# Shaping a minibinder for a YubB ferredoxin-like protein

The target is a YubB ferredoxin-like domain-containing protein from Chryseobacterium. Its binding site spans strands and loops, mixing aromatic side chains with acidic and other polar groups.

Target sequence: MSTFSKAYVRLTNLNEILDEIKKYYIIGKNETMNEPKSWYYSENGNETMILSNNYNKSWCEIELEFNFSTYLYDEFLRRLSEKFETVILLGYYQSTIGNGRIARFCKGRLELSIAQYYSSYDGFEKIYLTDNFGVSYPIKKEFNIPRLGEDFNAIDYELINKFFKNNDLFSDNFKSYEDWSYLHLEKINE

Starting binder, 88 residues: SEVGEATKIMALRLIRYIRKNGLTQFDEYVRRMEQVVKNGGDINKLIEVLEEFLEKAEKAPDSPAVIELRKMIKDALEDLRYMRRKSQ

This is the structural model for those sequences.
């Protein structure tokens, strides 16, 4: 898998997340699997979310379908963090083109967003800092975040894992062997 | 189109890697990928090129650079096939 695209919700009950998803999406198909599979199962016009129940006791995992815009799910994640009065951590990295983002939502607010994006404009290939929102966090001090539009290629699997660990998430410590729920979704117009 | 731009970026990153590591045995595929870039990032053409490229790379003698190249081609193919399916 060339793309990491996950949100972690600080919440202990996966069914509460499922109930909230149903307010924004029509669930056309729900498949239960005993191990994660590629979310490339999605079909035209549909989105896929993969829910994991009990990654560690404090966090639920949502794997979000890849999209060139890392912001596609922001309103959903913002509302989810508001509903449950909690923290949501987003990590995104597509190794094939170098796009990456980390974000933190808390109680209905986007508190942190750092993003890098690949450009091939006019024969120049660079990965630029394209988003730097939020106040001082340990991760910003560690990486000396430059000005928007400057070269920045620090977001990868390692930075994302460090961001998660700095927020008390241990993403490489899977303790749950419960089934994964594959949801095939259609968005409800509001 | 975003698909065309992503296709070009994937080709350019592979071209850069091949040149940086001096993997001149793959110059045929560099030239073919350059043509894909010049022609606006035709996703079907890049998939065709990379399928042939992967076969060649898997038959090449192992080296750290070649092993990494195989992973890069496989990842690009996975993404391209996904993007093609979603855009239809």
């Amino acid at each position: 898998m060339s793309t990491f695209s996950k949100a972690y919700v600080r919440l202990t009950n996966l069914n509460e997340i499922l109930d909230e998803i149903k307010k924004y999406y029509i669930i056309g198909k729900n498949e239960t699997m005993n191990e994660p599979k590629s979310w490339y199962y999605s079909e035209n016009g549909n989105e896929t979310m993969i829910l994991s129940n009990n990654y560690n006791k404090s966090w639920c995992e949502i794997e979000l379908e890849f999209n060139f815009s890392t912001y596609l799910y922001d309103e959903f994640l913002r509302r989810l963090s508001e509903k449950f009065e909690t923290v949501i951590l987003l990590g995104y990295y597509q190794s094939t083109i170098g796009n990456g983002r980390i974000a933190r939502f808390c109680k209905g607010r986007l508190e942190l967003s750092i993003a890098q994006y690949y450009s091939s404009y006019d024969g120049f290939e660079k990965i630029y800092l394209t988003d730097n929102f939020g106040v001082s966090y340990p991760i910003k001090k560690e990486f000396n975040i430059p000005r928007l539009g400057e070269d920045f290629n620090a977001i990868d699997y390692e930075l994302i894992n460090k961001f998660f660990k700095n927020n008390d998430l241990f993403s490489d410590n899977f303790k749950s062997y419960e089934d994964w729920s594959y949801l095939h979704l259609e968005k409800i117009n509001e | 189109s975003e698909v065309g731009e992503a296709t070009k970026i994937m080709a350019l990153r592979l071209i850069r890697y091949i040149r940086k590591n001096g993997l001149t045995q793959f110059d045929e595929y560099v030239r073919r990928m350059e043509q894909v870039v010049k022609n606006g990032g035709d996703i079907n053409k890049l998939i065709e090129v990379l399928e042939e490229f992967l076969e060649k790379a898997e038959k090449a003698p192992d080296s750290p650079a070649v092993i990494e190249l195989r992973k890069m081609i496989k990842d690009a193919l996975e993404d391209l096939r996904y993007m093609r399916r979603k855009s239809q």

Binder helix 1 lies against target F68, I97, Y118 and E125, while helix 4 meets target Y40 and its loop, E65 and T96. All structures and outcomes here are computed, and none has been confirmed by experiment. Mutations are always in the binder, and each mutant is built on the best sequence so far, called the working design.

## 1. Positions 2, 76 and 79

With E to Q at position 2, A to S at position 76 and D to H at position 79, binding is expected to increase. Binder D79 hydrogen-bonds to target S2, Y40, Q94 and T96. Histidine keeps only the T96 bond but rests against Y40, Q94 and I97. Positions 2 and 76 keep their contacts, while binder V3 gains target F68 and binder Y82 loses target F66.

Ring packing may compensate for the lost hydrogen bonds, although no single mutation can be credited. All three enter the working design.

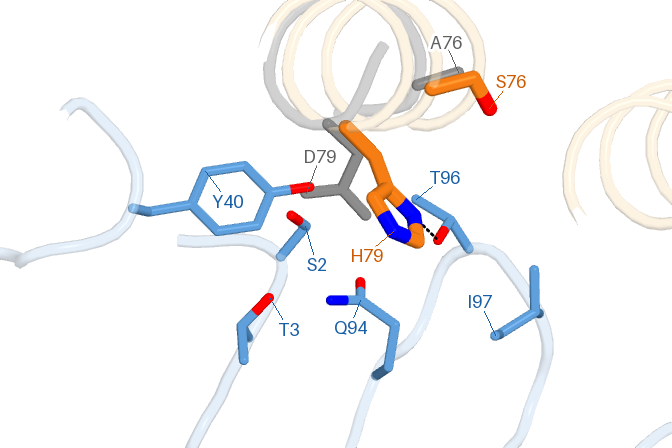
D to H at position 79 and A to S at position 76, with old side chains gray, new ones orange, and target residues, including Y40, Q94 and T96, blue. In every panel, a dashed line is a polar contact in that particular model; some don't hold up in repeat predictions, and the text doesn't count them.

## 2. Positions 4, 5 and 34

Set against the working design, the mutant with G to A at position 4, E to N at position 5 and E to Q at position 34 has superior predicted binding. Position 5 trades a hydrogen bond to target S120 for glancing contact with Y118 and S120. The other two have no stable target contact before or after.

The contacts do not explain the gain, though alanine generally suits a helix better than glycine. All three mutations are carried forward.

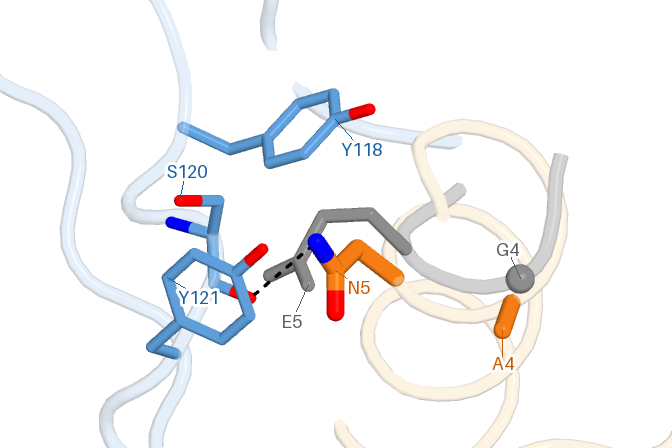
E to N at position 5 and G to A at position 4, with target Y118, S120 and Y121.

## 3. Positions 2, 75 and 85

Introduced together, Q to L at position 2, D to S at position 75 and R to K at position 85 are a large setback for predicted binding. Beforehand, binder Q2 touches target F68, binder D75 touches target S2, and binder R85 grazes target Y41 and E43. The mutant cannot be placed reliably on the target, and these modest contacts do not explain why. It is discarded.

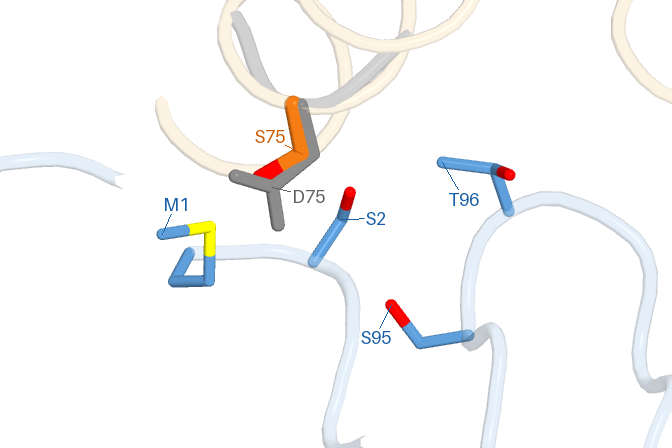
D to S at position 75, overlaid on the earlier pose, with target M1, S2, S95 and T96.

## 4. Positions 5, 12 and 82

When N to R at position 5, L to A at position 12 and Y to L at position 82 are introduced, modelled binding declines sharply. Binder N5 and L12 only brush the target, but Y82 lies against target E65 and F66 and hydrogen-bonds to both. A leucine side chain cannot make those bonds, which may be one reason no dependable complex emerges. The working design stands.

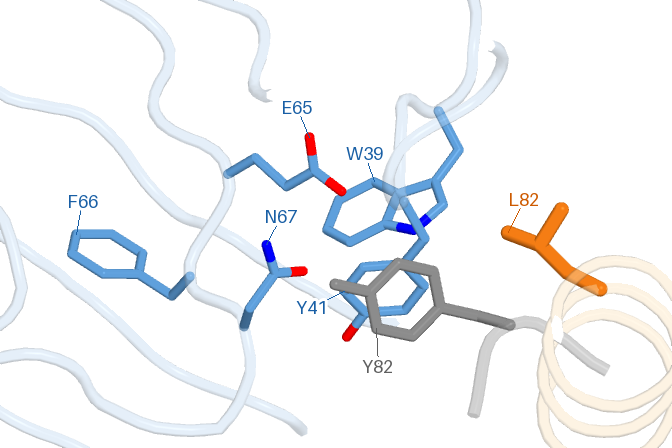
Y to L at position 82, with target W39, E65 and F66.

## 5. Position 9

When I to V at position 9 is applied, binding is predicted to strengthen. Valine retains isoleucine's contacts with target I97 and Y118 and adds F124. Binder N5 now settles against target Y118 and F124, and binder K8 also reaches F124.

This gain belongs to one mutation. Removing a carbon while keeping a branched, nonpolar side chain plausibly lets the helix fit the aromatic patch more closely. V9 joins the working design.

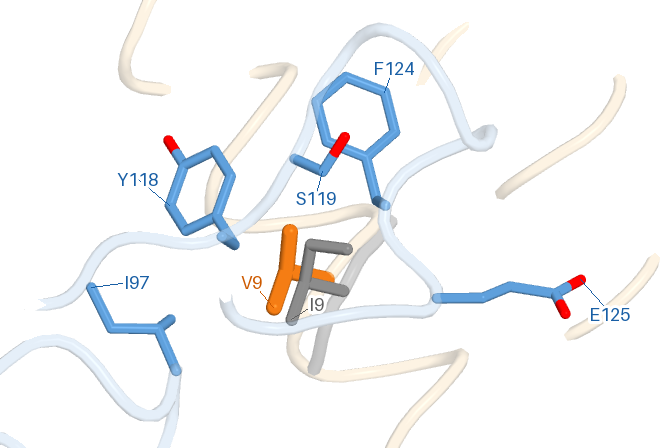
I to V at position 9, with target I97, Y118 and F124.

## 6. Positions 9, 12 and 16

With V to F at position 9, L to V at position 12 and R to Q at position 16, binding is expected to decrease greatly. In the working design, V9 and L12 both touch target F124, and R16 hydrogen-bonds to the backbone of target E125. Phenylalanine may crowd this patch while the shorter residues lose reach, but the mutant's placement is too uncertain to tell. None is kept.

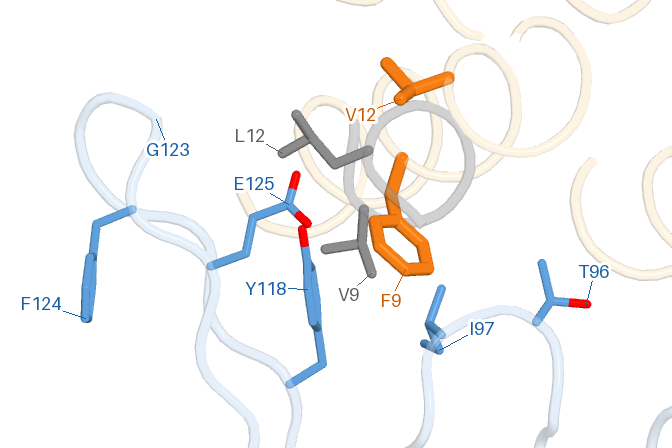
V to F at position 9 and L to V at position 12, with target I97, Y118 and F124.

## 7. Positions 6, 16 and 88

The mutant with A to V at position 6, R to E at position 16 and Q to N at position 88 is far inferior to the working design in predicted binding. The binder shifts, and position 6 leaves target F68 for T130 and L148. Position 16 replaces its hydrogen bond to target E125 with a negative charge near that acidic residue. Position 88 loses a faint contact with target N44, and binder V3 and N5 lose their packing.

Crowding at position 6 and repulsion at position 16 could both contribute. The mutant is dropped.

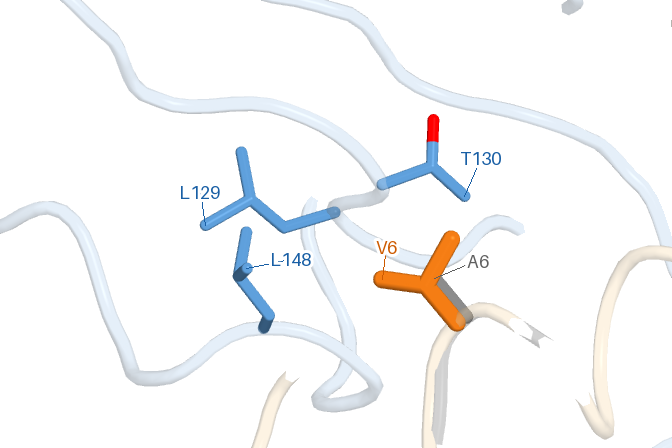
A to V at position 6, with the old binder overlaid on the new pose beside target L129, T130 and L148.

## 8. Positions 9, 16 and 82

Together, V to W at position 9, R to N at position 16 and Y to T at position 82 are a severe setback for computed binding. No trustworthy pose results. Tryptophan may be too large for valine's place against target I97, Y118 and F124. Threonine probably cannot span target W39, Y40 and E65 as tyrosine does, and asparagine may fall short of target E125. The working design is unchanged.

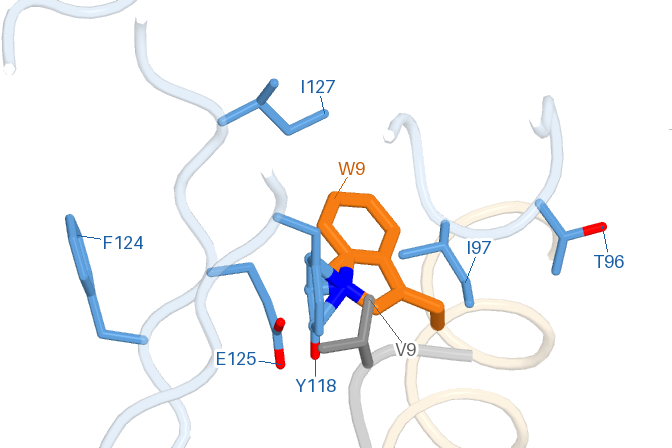
V to W at position 9, with target I97, Y118, F124 and I127.

## 9. Positions 5, 79 and 83

When N to I at position 5, H to W at position 79 and M to F at position 83 are introduced, predicted binding declines steeply. All three original residues already sit against target rings: N5 against Y118 and F124, H79 against Y40, and M83 against F68. Bulkier replacements may overfill the interface or cost the hydrogen bond from H79 to target T96. The mutant's position is unresolved, and it is set aside.

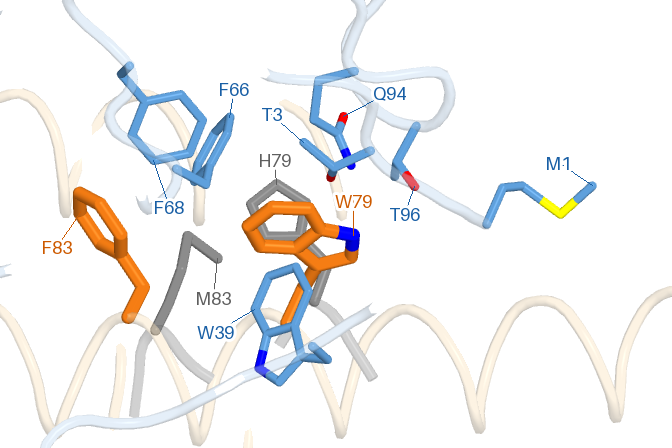
H to W at position 79 and M to F at position 83, with target F68, Q94 and T96.

## 10. Position 82

When Y to R at position 82 is applied, binding is predicted to weaken greatly. Tyrosine lies against target W39, Y40 and E65 and hydrogen-bonds to E65. Arginine could in principle pair with that glutamate, yet no reliable complex forms. This isolated change suggests that a complementary charge cannot replace the ring and its hydroxyl. Y82 stays.

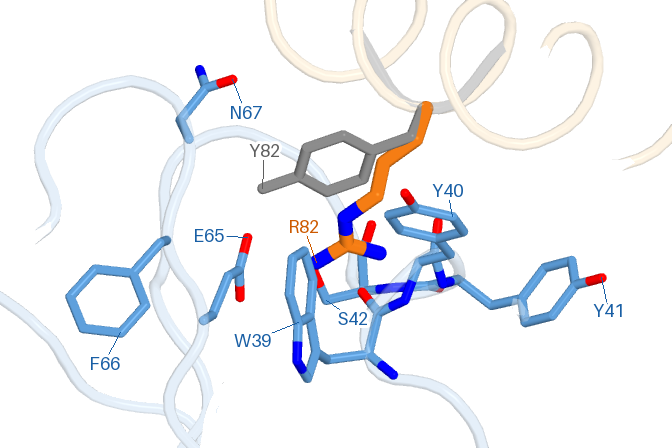
Y to R at position 82, overlaid on the earlier pose, with target W39, Y40 and E65.

## 11. Position 85

With R to H at position 85, binding is expected to decrease. Arginine hydrogen-bonds to the backbone of target Y40 and S42, whereas histidine bonds to that of S42 and E43 and leans on E43. Binder K86 gains a backbone bond to target G45, but binder K8 loses target F124 and binder R16 its bond to target E125. A workable local arrangement thus seems to carry a cost on the other helix. R85 is retained.

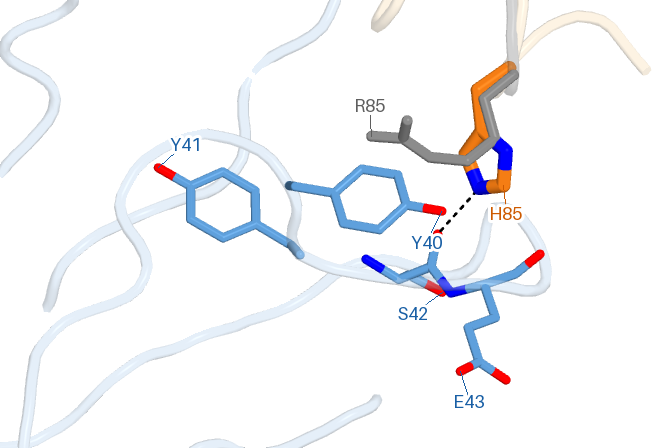
R to H at position 85, with target Y40, Y41, S42 and E43.

## 12. Positions 3, 12 and 82

Compared with the working design, the mutant with V to I at position 3, L to Y at position 12 and Y to E at position 82 shows much poorer modelled binding. Positions 3 and 12 grow where they already meet target F68 and F124. Glutamate at 82 removes the ring and may repel target E65, though no credible pose is available to check this. Nothing is carried forward.

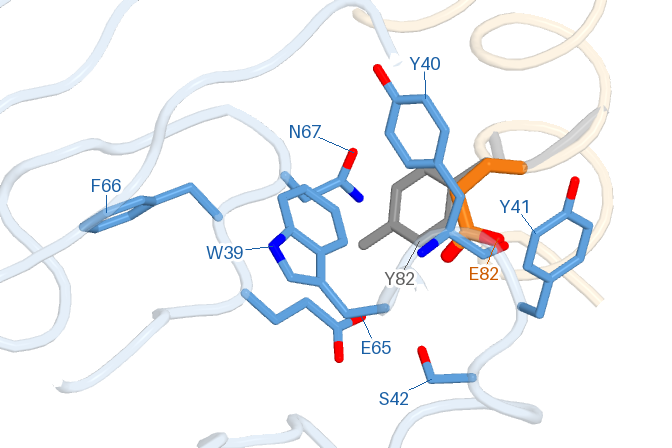
Y to E at position 82, overlaid on the earlier pose, with target W39, Y40 and E65.

## 13. Positions 16, 83 and 86

In this binder, R to K at position 16, M to F at position 83 and K to N at position 86 are a major setback for predicted binding. Binder K86 forms a salt bridge with target E65 and hydrogen-bonds to target S42 and the backbone of E43, N44 and N46. Short, neutral asparagine is unlikely to sustain that network, and the other mutations may disturb contacts with target E125 and F68. The mutant lacks a clear binding mode and is not kept.

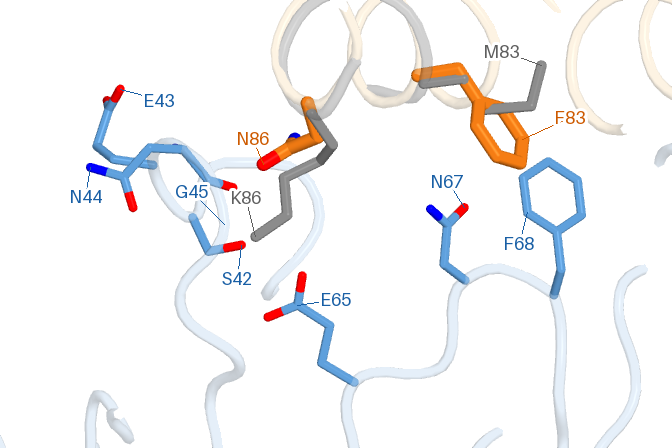
K to N at position 86 and M to F at position 83, overlaid on the earlier pose, with target S42, E65 and F68.

## 14. Positions 2, 6 and 13

When Q to M at position 2, A to I at position 6 and R to V at position 13 are applied, binding is expected to weaken drastically. Binder R13 rests on target I97 and hydrogen-bonds to the backbone of S95 and T96, bonds a valine side chain cannot make. Binder Q2 and A6 adjoin target F68, where isoleucine at 6 may not fit. Without a dependable pose the causes stay entangled, and the working design stands.

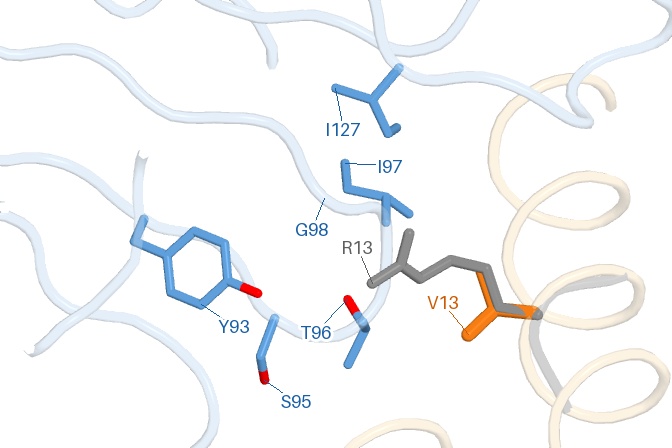
R to V at position 13, overlaid on the earlier pose, with target S95, T96 and I97.

## 15. Positions 9, 16 and 82

With V to T at position 9, R to L at position 16 and Y to G at position 82, binding is expected to fall steeply. Threonine brings a hydroxyl to the nonpolar patch around target I97, leucine cannot bond to target E125, and glycine leaves nothing to cover target W39 and Y40. Any of these could explain why the complex is no longer well defined. The mutant is discarded.

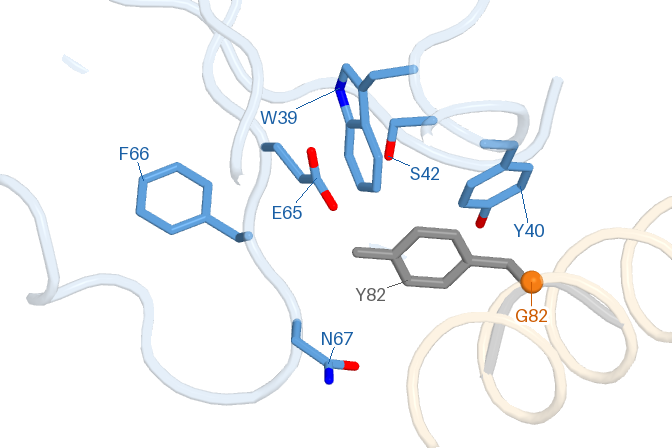
Y to G at position 82, overlaid on the earlier pose, with target W39, Y40 and E65.

## What this target wants from a binder

The best design is mutant 5, which also carries the mutations of mutants 1 and 2. Its interface is modelled with confidence, and its predicted binding is far better than that of the starting binder.

Final sequence: SQVANATKVMALRLIRYIRKNGLTQFDEYVRRMQQVVKNGGDINKLIEVLEEFLEKAEKAPDSPAVIELRKMIKDSLEHLRYMRRKSQ

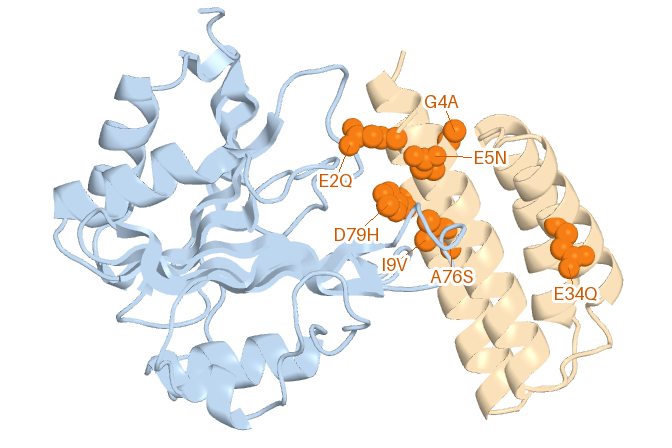
The final complex, with the target pale blue, the binder pale orange and side chains that differ from the start as orange spheres.

Single mutations give the clearest guidance. The predictions favor compact, nonpolar valine at binder position 9, facing target I97, Y118 and F124. They also favor tyrosine over arginine at 82, facing target W39, Y40 and E65, and arginine over histidine at 85.

Combined mutations give less certain support for small alanine at 6 and flexible methionine at 83 beside target F68, and for histidine at 79 beside target T96. They also point to long, positive side chains that reach the target's backbone, as binder R13, R16 and K86 do. Overall, the predictions favor keeping these side chains long, and avoiding both extra bulk at 6, 9, 79 and 83 and acidic residues opposite target E65 or E125.